The target is a YjcQ family protein from Lentibacillus, possibly a single domain of it: MGFSRRKLRYSIIKEFDKGERPTHETFGVNQEDYVKFLRELQDDGYITGITFTKTSLLGRPRPTPLGEKYVDENSPLARSYRTAKELRDWIRL

The starting binder is a nanobody (VHH): EVQLVESGGGVVQPGGSLRLSCVASRIISNLYVMAWYRQTPGNQRDWLATIHKDGITNYADSVKGRFTVSRDNAKNTVYLQMNSLRPEDTALYYCRDKDNDYWGQGTLVTVSS

Residues are numbered sequentially along each chain, not by an antibody scheme. The target's site comprises helical residues Arg5, Arg6, Arg9, Glu40, Asp43, Asp44, Leu66 and Lys69, with Gly45 and Tyr46 in a loop. The binder's CDR3 faces the arginines, Glu40 and Asp44, while CDR2 lies along Asp43, Asp44, Tyr46, Leu66 and Lys69.

All structures here are computer models, and every effect on binding is predicted from them rather than measured. Each variant edits the binder and is compared with the baseline, the best design so far.

What does Arg96Tyr do in CDR3? The modelled interface deteriorates sharply. The binder's Arg96 forms a salt bridge with target Glu40, although it also lies near the like charge of target Arg5. Tyrosine removes both attraction and repulsion, and the variant has no reliable pose. The attraction may matter more.

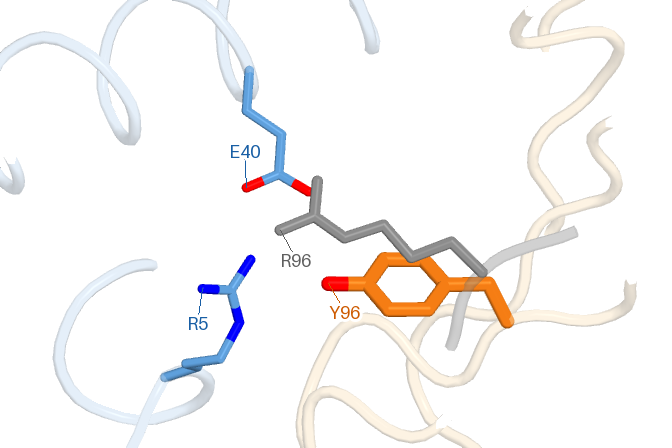
Arg96Tyr near target Arg5 and Glu40, with the old side chain gray, the new one orange and target residues blue. Only one of the repeated predictions is pictured each time, with dashes for its possible hydrogen bonds; the text goes by what most predictions agree on, which may be fewer bonds.

How does a larger ring fare, with Arg96Trp? Again the modelled interface deteriorates greatly. Tryptophan offers a broad surface but cannot replace the salt bridge to target Glu40. With no dependable pose, its own contacts cannot be read.

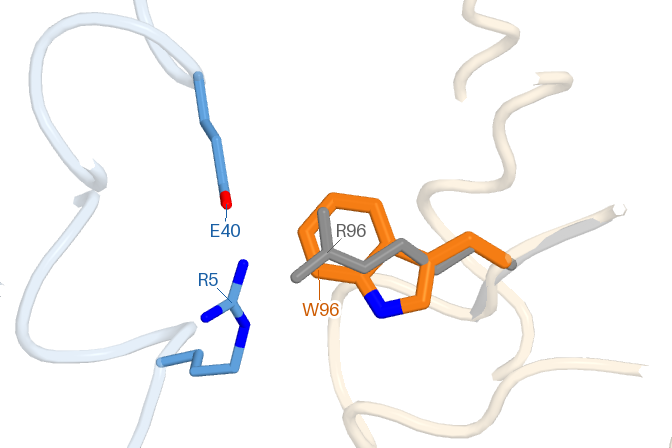
Arg96Trp laid onto the earlier design's pose, with target Arg5 and Glu40.

What follows from Lys98Leu, also in CDR3? The modelled interface suffers a large deterioration. The binder's Lys98 lies against target Glu40 and Asp44, forms salt bridges with both, and hydrogen-bonds to target Arg5 through its backbone. The leucine variant finds no convincing placement, perhaps because a branched, greasy side chain suits these charged surroundings poorly.

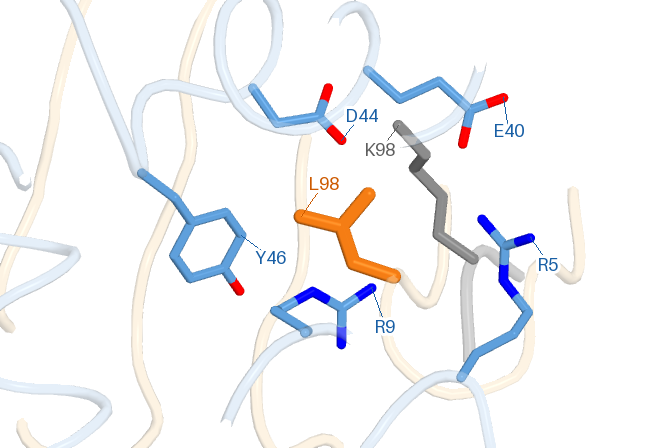
Lys98Leu with target Arg5, Arg9, Glu40, Asp44 and Tyr46.

And Val33Lys, in CDR1? The modelled interface deteriorates severely. The binder's valine rests against target Tyr46, whereas the lysine variant's pose is uncertain. A long cation might reach target Asp44, but it may also crowd this spot or repel target Arg9.

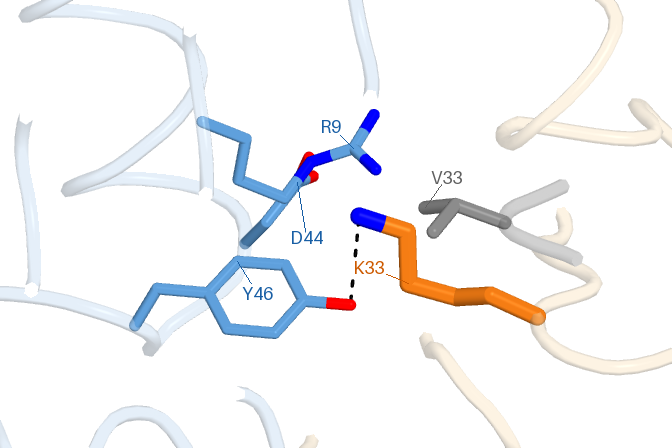
Val33Lys with target Arg9, Asp44 and Tyr46.

What about a small polar side chain, through Arg96Asn? Here the modelled interface deteriorates heavily, and no trustworthy pose emerges. Asparagine is shorter than arginine and has no charge to pair with target Glu40. Ring bulk alone therefore seems unable to explain the results at this position.

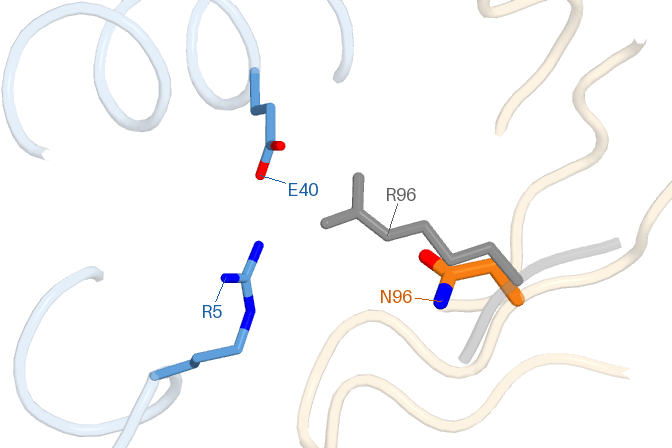
Arg96Asn with target Arg5 and Glu40.

How does Lys98Ser compare? The modelled interface is essentially unchanged, and the baseline stays. Serine gives up the salt bridges and only grazes target Arg5, Arg9 and Asp44. The binder's Val33 gains contact with target Asp44, while its His52 loses a hydrogen bond to target Tyr46. Lysine's charge thus appears dispensable, which suggests that leucine's trouble lies in its shape or greasiness.

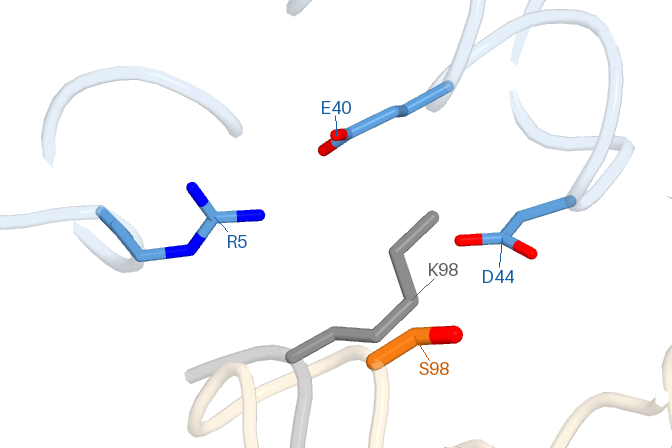
Lys98Ser with target Arg5, Glu40 and Asp44.

What happens with Lys53Ser in CDR2? The modelled interface improves, and this variant becomes the baseline. Neither residue touches the target consistently, so contacts do not explain the gain. An effect on loop shape or overall charge is possible.

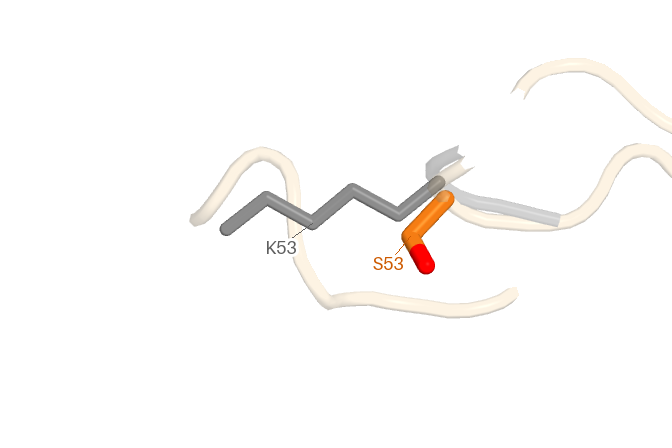
Lys53Ser, with no target residue close enough to be drawn.

Further along CDR2, what does Asn58Thr bring? It improves the modelled interface and joins Ser53 in the baseline. The binder's asparagine hydrogen-bonds to the backbone of target Asp43 and leans on target Asp44. Threonine keeps the hydrogen bond without that packing. Its compact, branched shape may hold the bond with less freedom of movement.

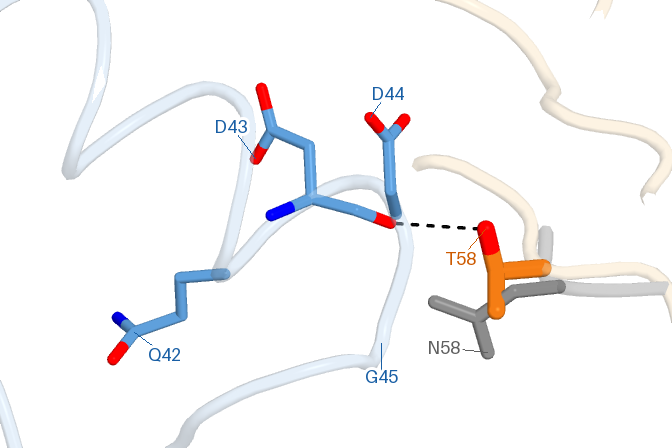
Asn58Thr with target Gln42, Asp43, Asp44 and Gly45.

Next door, what is the effect of Thr57Ile? The modelled interface deteriorates markedly. Neither side chain has a lasting target contact, but the binder's Thr58 switches its hydrogen bond from the backbone of target Asp43 to that of Asp44. The edit may shift this stretch of CDR2, so a residue outside the interface can still matter.

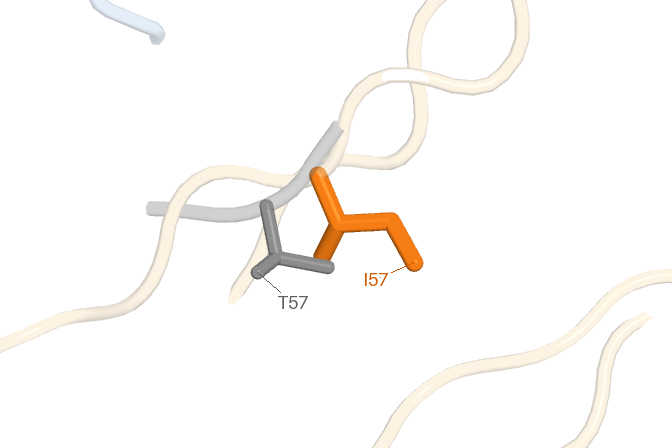
Thr57Ile, with no target residue near enough to be drawn.

What if one positive residue replaces another, as in Arg96Lys? The modelled interface deteriorates steeply, leaving no credible pose. Charge alone is evidently insufficient. Since tyrosine, tryptophan and asparagine fare similarly, the salt bridge to target Glu40 may depend on arginine's reach and its flat guanidinium group, which can donate several hydrogen bonds.

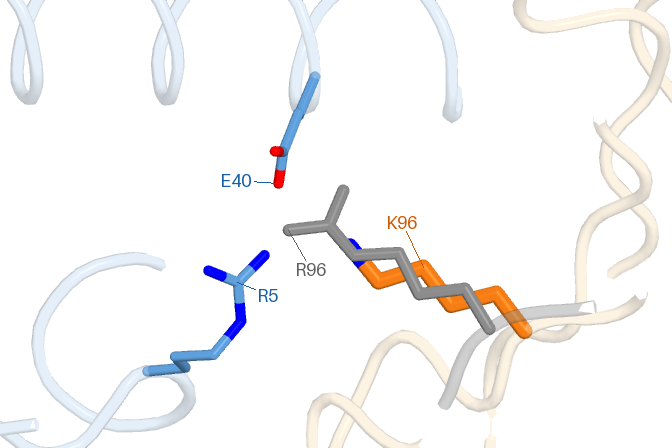
Arg96Lys with target Arg5 and Glu40.

Back in CDR1, what comes of Tyr32Glu? The modelled interface improves, and Glu32 is carried forward with Ser53 and Thr58. The tyrosine has no regular target contact, whereas glutamate forms a salt bridge with target Arg6. The binder's Lys98 stops packing against target Asp44 but keeps that salt bridge. The new charge pair at the target's basic patch probably accounts for the gain.

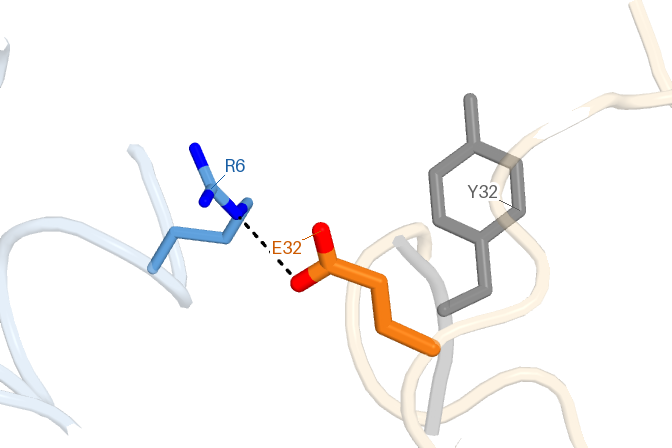
Tyr32Glu with target Arg6.

How does an acid fare one position along, with Val33Asp? The modelled interface deteriorates. In this baseline, the binder's valine only brushes target Arg9, Asp44 and Tyr46. Aspartate forms a salt bridge with Arg9 and both touches and hydrogen-bonds to Tyr46, but it also approaches the negative Asp44. Meanwhile the binder's Lys98 loses its salt bridge to target Glu40. These costs seem to outweigh the new bonds.

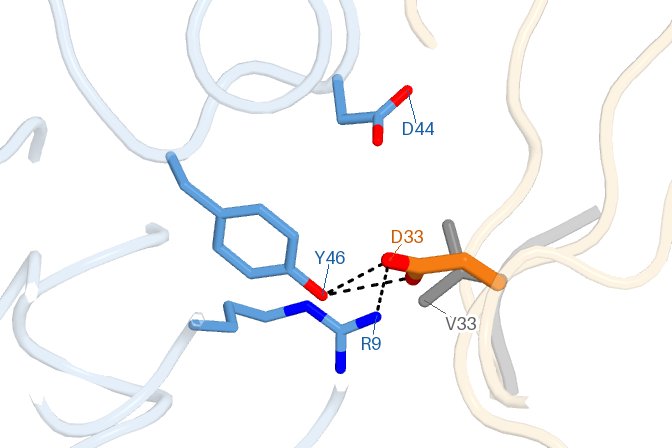
Val33Asp with target Arg9, Asp44 and Tyr46.

What does reversing a CDR3 charge do, with Asp101Lys? A large deterioration of the modelled interface follows. The aspartate sits against target Arg5, which lysine scarcely reaches, plausibly because like charges repel. The binder's Lys98 gains a backbone hydrogen bond to target Arg9 and packing against target Asp44, but these do not make up the loss.

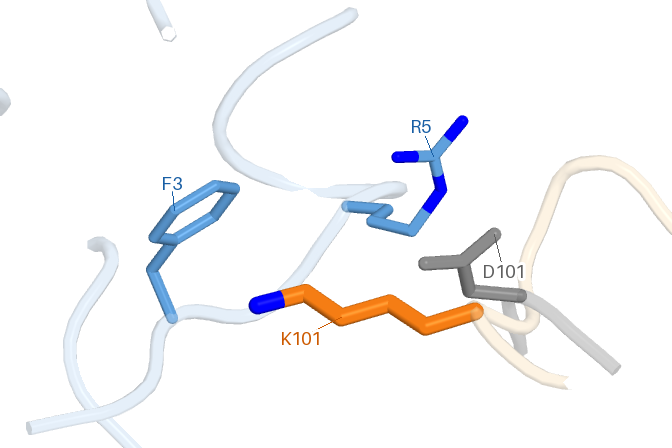
Asp101Lys with target Phe3 and Arg5.

And a longer nonpolar side chain, with Val33Met? The modelled interface deteriorates. Methionine packs against target Asp44 and Tyr46, where valine makes only light contact. More contact need not help, since covering a carboxylate with a nonpolar group can cost it water. Taken with lysine and aspartate, this suggests that the position prefers something small and uncharged.

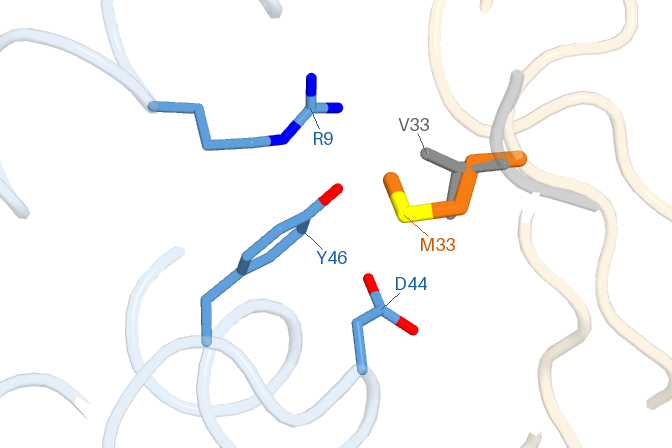
Val33Met with target Arg9, Asp44 and Tyr46.

Where does Thr58His lead? It makes the modelled interface deteriorate. Histidine lies against target Asp44 and Gly45 but lacks the hydrogen bond to the backbone of target Asp43. Both asparagine and threonine make that bond, which appears more valuable here than the ring's packing.

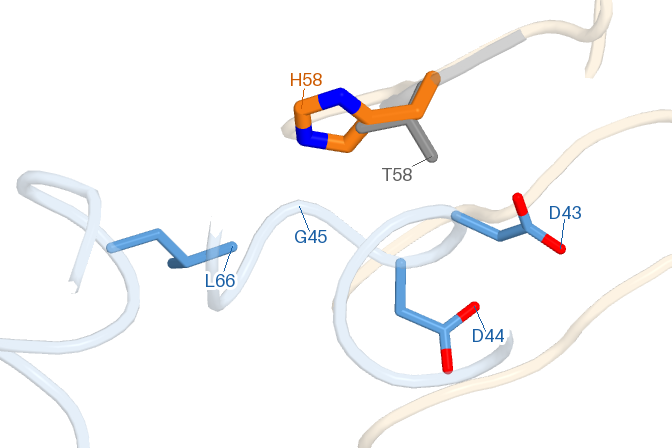
Thr58His with target Asp43, Asp44, Gly45 and Leu66.

What does one extra methylene do in CDR3, with Asp99Glu? The modelled interface deteriorates. Both acids pack against target Arg6 and form salt bridges with target Arg6 and Arg9, so local contacts do not explain the difference. The binder's His52 does lose its hydrogen bond to target Tyr46. Serine at 98 loses it too without a net cost, so that is at most a partial explanation.

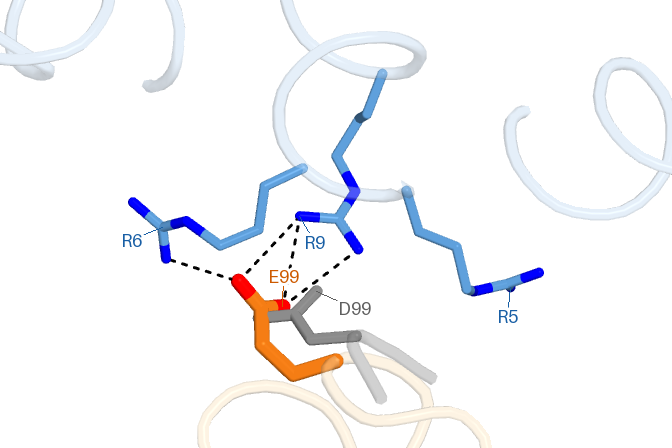
Asp99Glu with target Arg5, Arg6 and Arg9.

The best design overall carries Tyr32Glu, Lys53Ser and Asn58Thr. Its modelled interface is greatly improved over the start and is predicted with confidence.

Its sequence is: EVQLVESGGGVVQPGGSLRLSCVASRIISNLEVMAWYRQTPGNQRDWLATIHSDGITTYADSVKGRFTVSRDNAKNTVYLQMNSLRPEDTALYYCRDKDNDYWGQGTLVTVSS

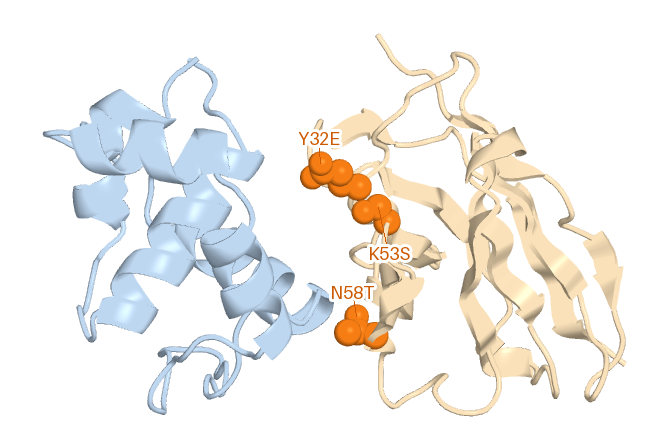
The final complex, with the target pale blue, the binder pale orange and side chains that differ from the start as orange spheres.

What, then, does this target want? The predictions favor acids facing its arginines: binder Glu32 at Arg6, Asp99 at Arg6 and Arg9, and Asp101 against Arg5. Toward target Glu40 they favor arginine specifically at binder position 96. The binder's Lys98 pairs with target Glu40 and Asp44, though serine does about as well.

In CDR2, they favor serine at 53, threonine at 57, and a compact hydrogen-bonding residue at 58, preferably threonine, for the backbone of target Asp43. Other binder contacts persist but are untested by edits: Thr50 and His52 hydrogen-bond to target Asp44, His52 also engages target Tyr46 and Leu66, Ile56 covers Leu66, Asp54 pairs with target Lys69, and framework Trp47 rests on target Asp43.

On the binder, the predictions argue against replacing Arg96, adding length or charge at 33, lengthening Asp99 or reversing the charge at 101. They likewise disfavor isoleucine at 57, histidine at 58 and leucine at 98.